A nanobody against a bacterial heme oxygenase

The starting design is a 120-residue nanobody that sits against helices of a gammaproteobacterial heme oxygenase. Every structure and effect described here is computed, and none is measured.

Target sequence: MAKEPADPSLAFAAQLKASTRSEHEGVDHHVMAAEPFSSLRHYEKFLRLQHRFHGIIHELYHHDTLNQWLPGLNELPRLEKVEADLDALDLAIPARPTPLKDLHPETALGWLYCSEGSNLGAAFLFKETQKMGLTETHGASHLAAHPEGRGLHWRQFVAQMNALPLSSAQQTAGISGARQAFAFYRQALNEIFQPIEAA

Starting design: DVQLVESGGGLVQAGGSLGLSCAASGTLGPFNYMGWYRQAPGKQREMVATSDYRGDTYYADSAKGRFTISRDNAKNTVYLQMNSLKPEDTAVYYCNYKAYYLFGAPERYWGQGTQVTVSS

Predicted structure:
């Protein structure tokens, strides 16, 4: 065999994780450097970042093909909860970003993997918001757990992803989508938390 | 992956002191806890001391006042200074690294453990 791809030993979701490790690490470092929980001013910027991310993916949750592949997907978007969190803090709600257009469904799987994976990270983020006095009903609703728990929800989502009969090319397109999602998040973070201009 | 390199265990007499260290390397994210757990013969592994990514420290009741955890973020290294050691502190001490990820499930990594034996 000329090439030993990681897919013989890895399910699709594990390939997504392994293939985006450095992009994910980069985003986590940039978010930490932005200090999103150091003040309400910084948290407002974090909510604007979350609004942009949940906003650009929102229409994917209503895509017909993706809902056939991932039953229940249309019940999972968190954009309205982000907007409720902004409203609870008396903050302006930004214009919703232009939705992703003409995305192949398999590429969209990569975006959705990142978005649904963020619900696991939300446990950590939610604890940080509680230290600021925020709650699931005031300022941090989009970070709240599912009623059945984040772990079970994630395992069910991953099982649906892994059951899809994707070709190698479709899996590669999914990996590309996940990299696009991290790149988008990182760029939005840089724009919203603009570094100090030449002083 | 995270790799942990522990050092500092050994044999010491009651009332003595030991210092443990644990260096982490590999793919290290910014949202992590580093710390020490121990397991005595016939007992469950228990937390001794942890330090979070902001430098806040947490101690088991059995360690308070005697043990001090400290962290060098530049070296990704955690230290445990153990003073006034008692025979009941005899255990295998494990370094622990718990990584939180913004887009994934947390992961936990363990060192191989180092024996601490406190003789009377």

Numbering is sequential along each chain and follows no antibody scheme. The binder's CDR1 loop lies along the target from R21 to M32, while CDR2 reaches target F124 and E128. In CDR3, L102 and F103 meet largely nonpolar surfaces, and the backbone hydrogen-bonds to target H24, D28 and G117.

How does Y53F affect complex formation? Binder Y53, in CDR2, rests on target M32 and F124 and hydrogen-bonds to E128.

Prediction: Complex formation is essentially unaffected, and the baseline stays. Phenylalanine keeps both nonpolar contacts but loses the hydrogen bond, suggesting that the hydroxyl adds little.

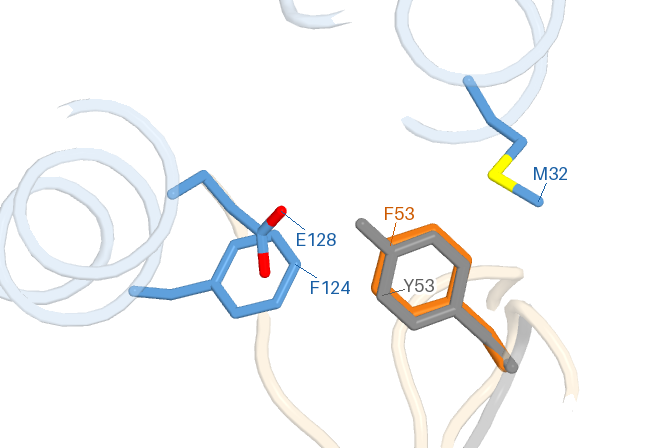
Y53F beside target M32, F124 and E128, with the old side chain gray, the new one orange and target residues blue. Only one of the repeated predictions is pictured each time, with dashes for its possible hydrogen bonds; the description keeps to bonds found in a majority of the models.

What is the net effect of T27L/Y100L? Binder T27, in CDR1, touches target R21, and Y100, in CDR3, lies against target F124.

Prediction: A net gain in modelled binding, making this mutant the baseline. The leucines keep those partners, binder L102 also reaches target F124, and binder D56 gains a salt bridge to target K131. Better nonpolar fit may be responsible, though neither change can be credited alone.

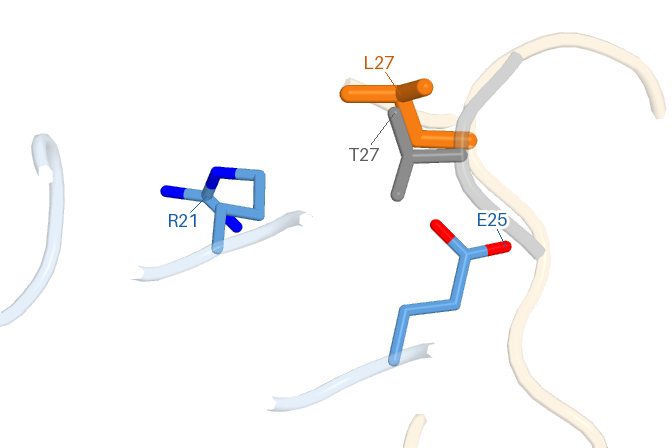
T27L beside target R21 and E25.

Is R54K expected to be affinity-enhancing, affinity-reducing or neutral? Binder R54, in CDR2, lies against target E128 and forms a salt bridge with it, near the like-charged K131.

Prediction: Neutral, so arginine stays. Lysine preserves both the salt bridge and the nearby like charge, which probably explains the tie, although binder Y53 loses contact with target M32.

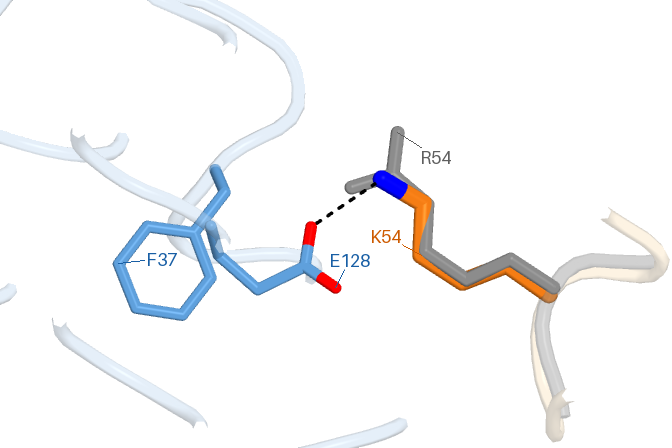
R54K beside target F37 and E128.

Is L102N/F103S/G104E an upgrade? Binder L102 touches target D28, V31, F124 and L125, while F103 occupies a pocket of target H24, V27, F53, C114, S118, F182 and Y185. Binder G104 bonds backbone to backbone with target G117.

Prediction: No, a large downgrade. No reliable binding arrangement emerges, so the new contacts are unknown. Polar side chains plausibly suit these greasy surfaces poorly, and glutamate may not fit where glycine does.

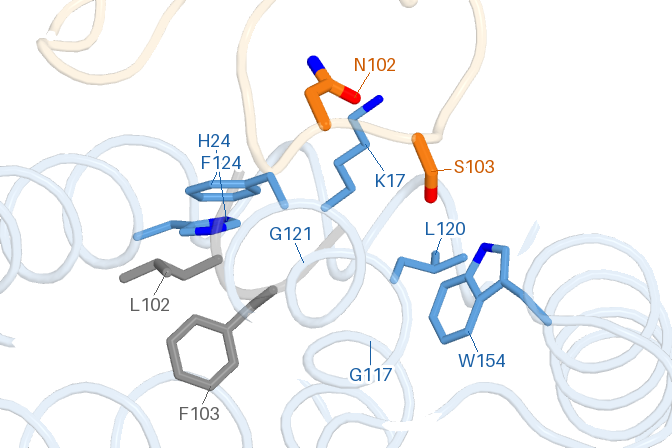
F103S and L102N laid onto the earlier design's pose, near target H24, G117, F124 and W154.

A basic question: what does A105P do to predicted affinity? Binder A105, in CDR3, only grazes target L120.

Prediction: It raises it, and proline joins the baseline. The ring settles against target L120 and W154. It probably buries more nonpolar surface and may also steady the loop.

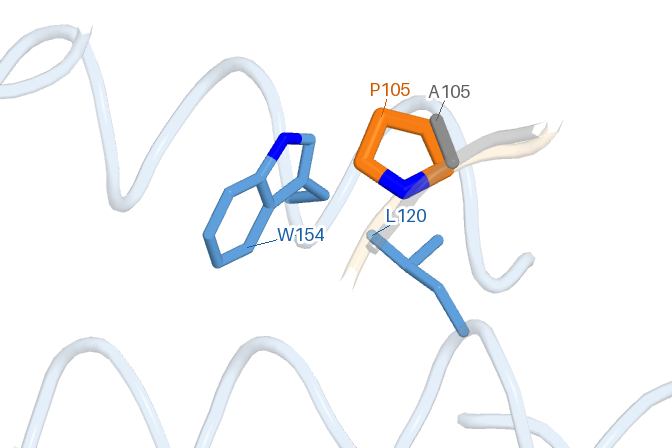
A105P beside target L120 and W154.

How does complex formation respond to F31W/L100N? Binder F31, in CDR1, contacts target D28, M32 and F124, the last shared with binder L100.

Prediction: Complex formation is disfavoured. Tryptophan adds target V31 and a hydrogen bond to D28, and asparagine still touches target F124. However, binder L102 trades target F124 for V27, which binder F103 loses. This disturbance of CDR3 may outweigh the additions.

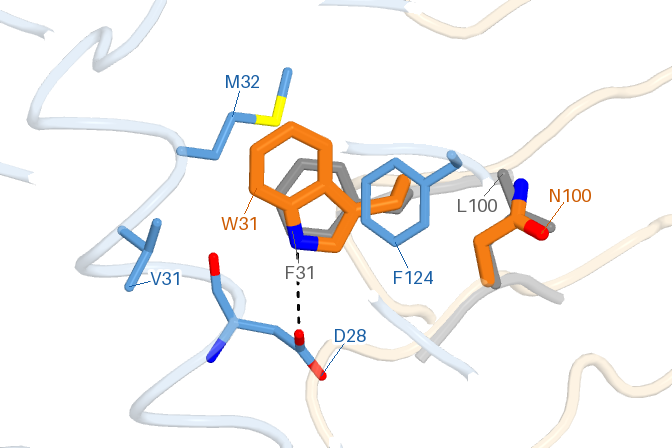
F31W and L100N beside target D28, V31, M32 and F124.

On balance, what comes of L27I/L102I? Binder L27 touches target R21, and L102 spans target D28, V31, F124 and L125.

Prediction: A net loss in computed binding. Binder I27 adds target E25, but I102 loses target F124 and L125 while keeping its backbone bond. Isoleucine branches nearer the backbone, which may be the wrong shape for position 102.

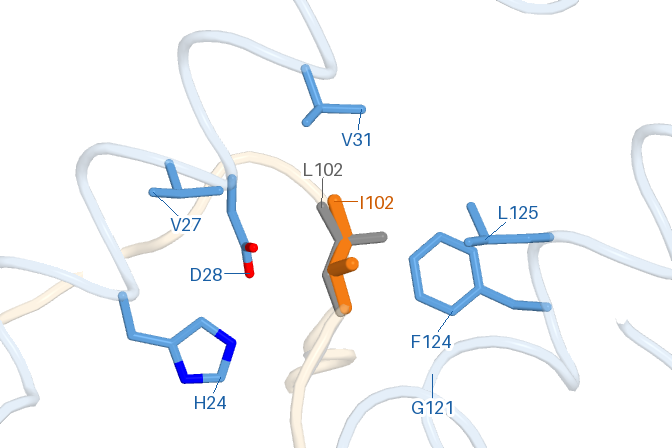
L102I among target D28, V31, F124 and L125.

How should Y53F/L100K/F103E be classified? Binder Y53 meets target M32, F124 and E128, L100 leans on target F124, and F103 fills the pocket.

Prediction: Strongly affinity-reducing in the model, with no dependable placement on the target. Since Y53F alone is neutral in an earlier baseline, the likely cause is putting charges against nonpolar surfaces, where shedding water is costly.

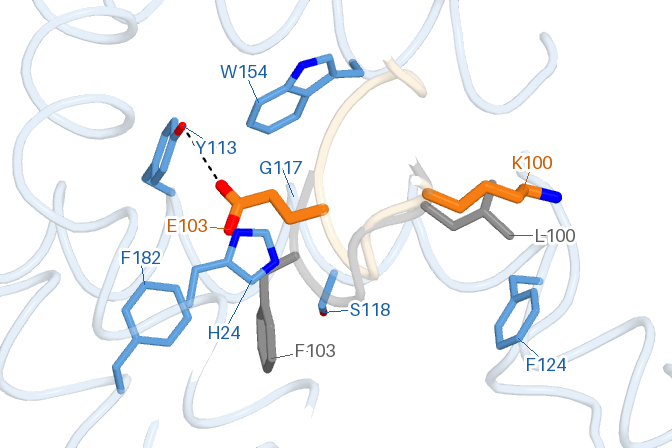
F103E and L100K near target H24, F124, W154 and F182.

Does D56S/L100Y/L102A count as an upgrade? In this baseline, binder D56 in CDR2 only brushes target K131. Binder L100 and L102 share target F124, with L102 also covering D28, V31 and L125.

Prediction: No, a steep downgrade that leaves the complex uncertain. Tyrosine at 100 is tolerated in the starting design, so the gap left by shrinking L102 is a plausible cause, though it is not isolated.

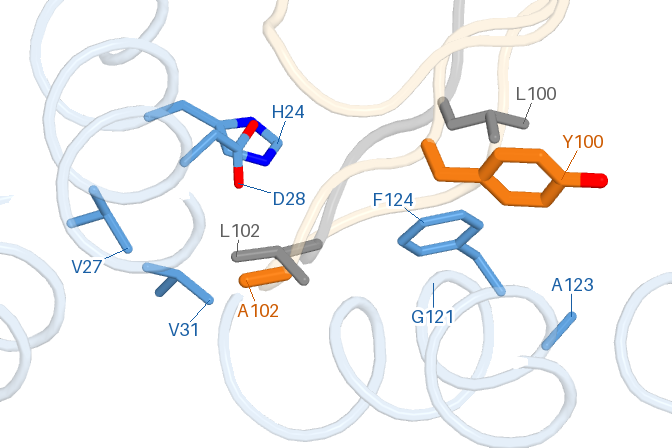
L102A and L100Y near target D28, V31 and F124.

What does P30A do to expected affinity? Binder P30, in CDR1, sits against target D28, H29 and M32.

Prediction: It reduces it. Alanine touches the same residues, so the contacts do not explain the loss. Proline may help hold the loop in shape.

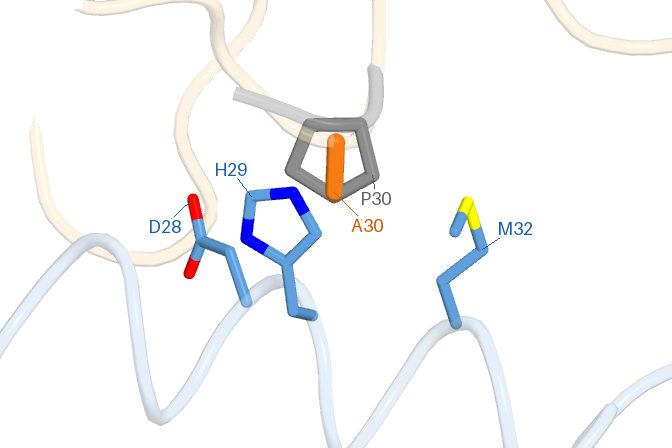
P30A beside target D28, H29 and M32.

What happens to complex formation with F103Y/P105S/E107Q? Binder F103 occupies the pocket, P105 touches target L120 and W154, and E107, also in CDR3, forms a salt bridge with target K17.

Prediction: It is strongly disfavoured, and the binder cannot be placed with confidence. A hydroxyl in the pocket, the missing proline ring and the lost charge pair could each contribute.

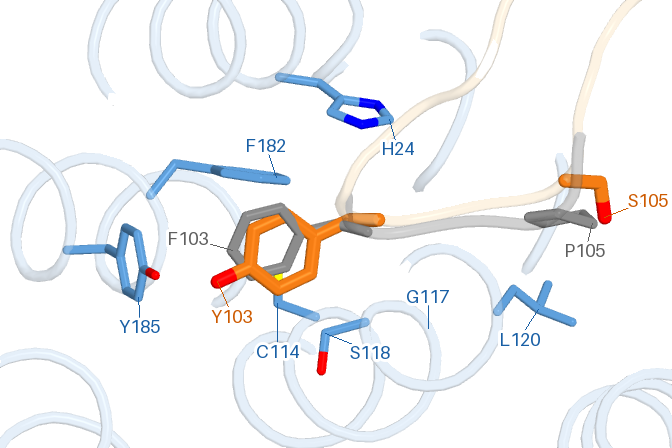
F103Y and P105S near target H24, L120, F182 and Y185.

What is the net result of P30D/F31L/Y53F? Binder P30 touches target D28, H29 and M32, F31 touches target D28, M32 and F124, and Y53 meets target M32, F124 and E128.

Prediction: A net loss in modelled binding. Aspartate hydrogen-bonds to target H29, its only remaining partner, while leucine retains just M32 and phenylalanine just F124. Binder L102 also loses target F124, and binder F103 loses target F53. Thinner packing seems the likely cost.

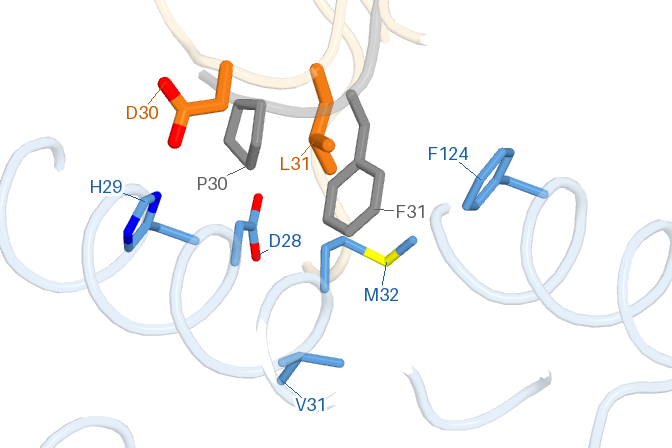
F31L and P30D beside target D28, H29, M32 and F124.

Does L27F/Y101H/F103W enhance, reduce or preserve predicted affinity? Binder L27 meets target R21, Y101 in CDR3 rests on target H24, and F103 sits in the pocket.

Prediction: It reduces it sharply. All three replacements keep the same partners, so the contacts offer no explanation. Tryptophan might crowd the pocket, but the other changes could matter as much.

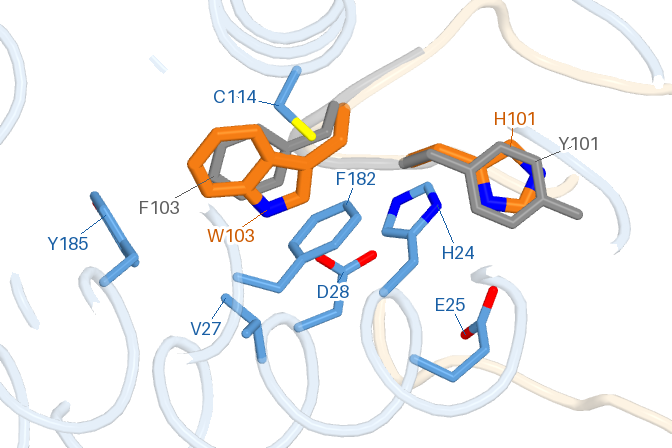
F103W and Y101H near target H24, C114, F182 and Y185.

Would L27Y/P30S/E107D be an upgrade? Binder L27 touches target R21, P30 lies on target D28, H29 and M32, and E107 pairs with target K17.

Prediction: No, a downgrade. The R21 contact and K17 salt bridge survive. Serine hydrogen-bonds to target E25 and keeps M32 but leaves D28 and H29. Losing proline may again be costly, as with P30A.

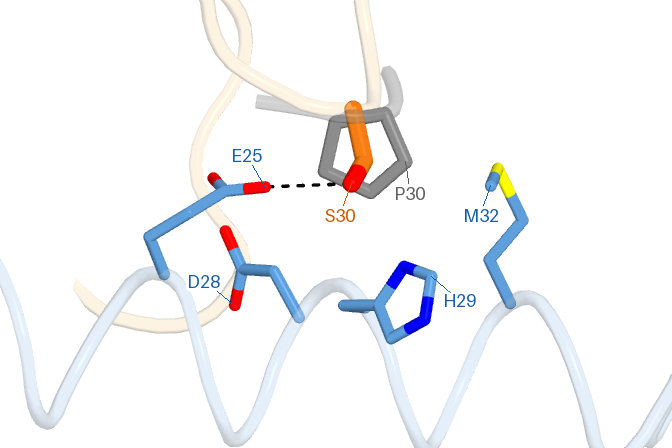
P30S beside target E25, D28, H29 and M32.

Put simply, what does L28Y/D56E/F103W do to computed affinity? Binder L28, in CDR1, now only skims target E25 and H29, D56 scarcely reaches target K131, and F103 holds the pocket.

Prediction: It lowers it. Tyrosine settles on target E25, glutamate forms a salt bridge with K131, and tryptophan adds a hydrogen bond to D28, while binder Y53 loses its bond to target E128. Extra bulk in the pocket may offset the gains, though F103W is not tested alone.

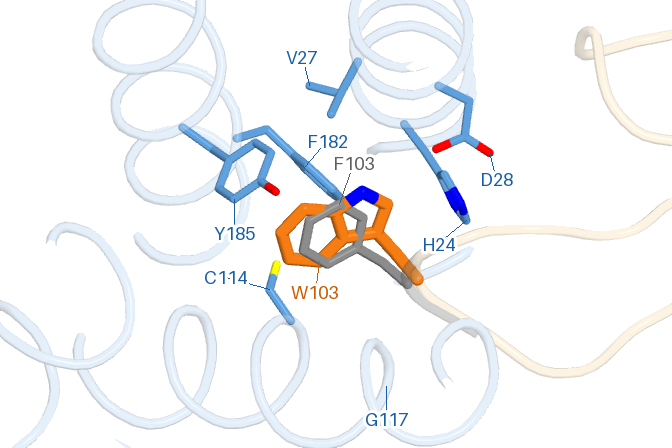
F103W among target H24, D28, C114, F182 and Y185.

How does L28R/Y53F/R54L affect complex formation? Binder L28 lightly touches target E25 and H29, and Y53 rests on target M32 and F124. Both Y53 and R54 bond to target E128, with R54 near target K131.

Prediction: Complex formation is favoured, and this mutant becomes the baseline. Binder F53 lies against target M32, F124 and E128, while L54 makes only glancing contact. Binder D52 gains a salt bridge to target K131, so removing the neighbouring positive charge may help. Yet D52 also nears the like-charged target E128, and binder R28 nears target R21, which binder L27 no longer touches. The contacts explain the gain only partly, and no single change can claim it.

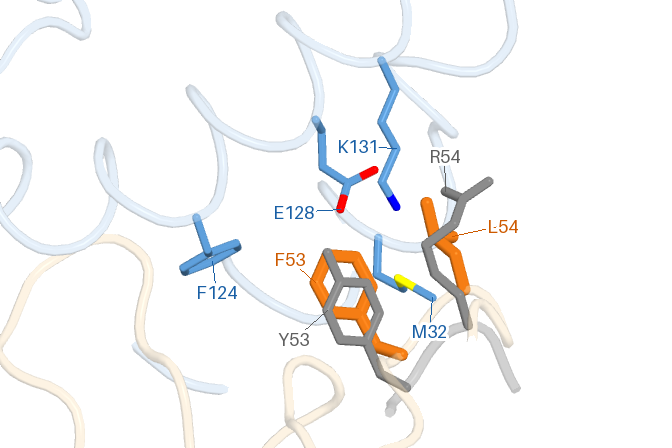
Y53F and R54L beside target M32, F124, E128 and K131.

The best design carries T27L/L28R/Y53F/R54L/Y100L/A105P. It has a confidently modelled interface and is predicted to bind far better than the start.

Final design: DVQLVESGGGLVQAGGSLGLSCAASGLRGPFNYMGWYRQAPGKQREMVATSDFLGDTYYADSAKGRFTISRDNAKNTVYLQMNSLKPEDTAVYYCNYKALYLFGPPERYWGQGTQVTVSS

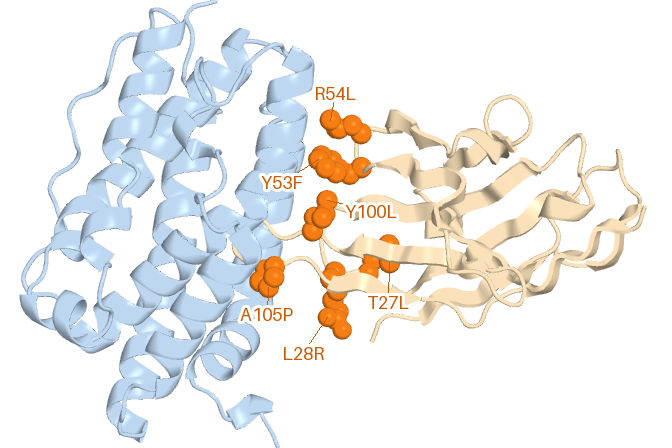
The whole final complex, with the target pale blue, the binder pale orange and side chains that differ from the start as orange spheres.

What does this target want from a binder? The predictions favour a nonpolar CDR3, with phenylalanine at 103 in the pocket, leucines at 100 and 102 against target F124, and proline at 105 against target L120 and W154. In CDR1 they favour P30 and F31 over target D28 and M32. Either tyrosine or phenylalanine serves at binder position 53, and position 54 needs no positive charge. The best design also keeps G104 against target G117 and acidic partners for target K17 and K131, though their separate worth is untested.

The predictions argue against replacing binder P30. Mutants with polar or larger residues at 103, or with smaller, polar or differently branched ones at 102, also fare worse, always alongside other changes. Added hydrogen bonds do not appear to make up for disturbed nonpolar packing.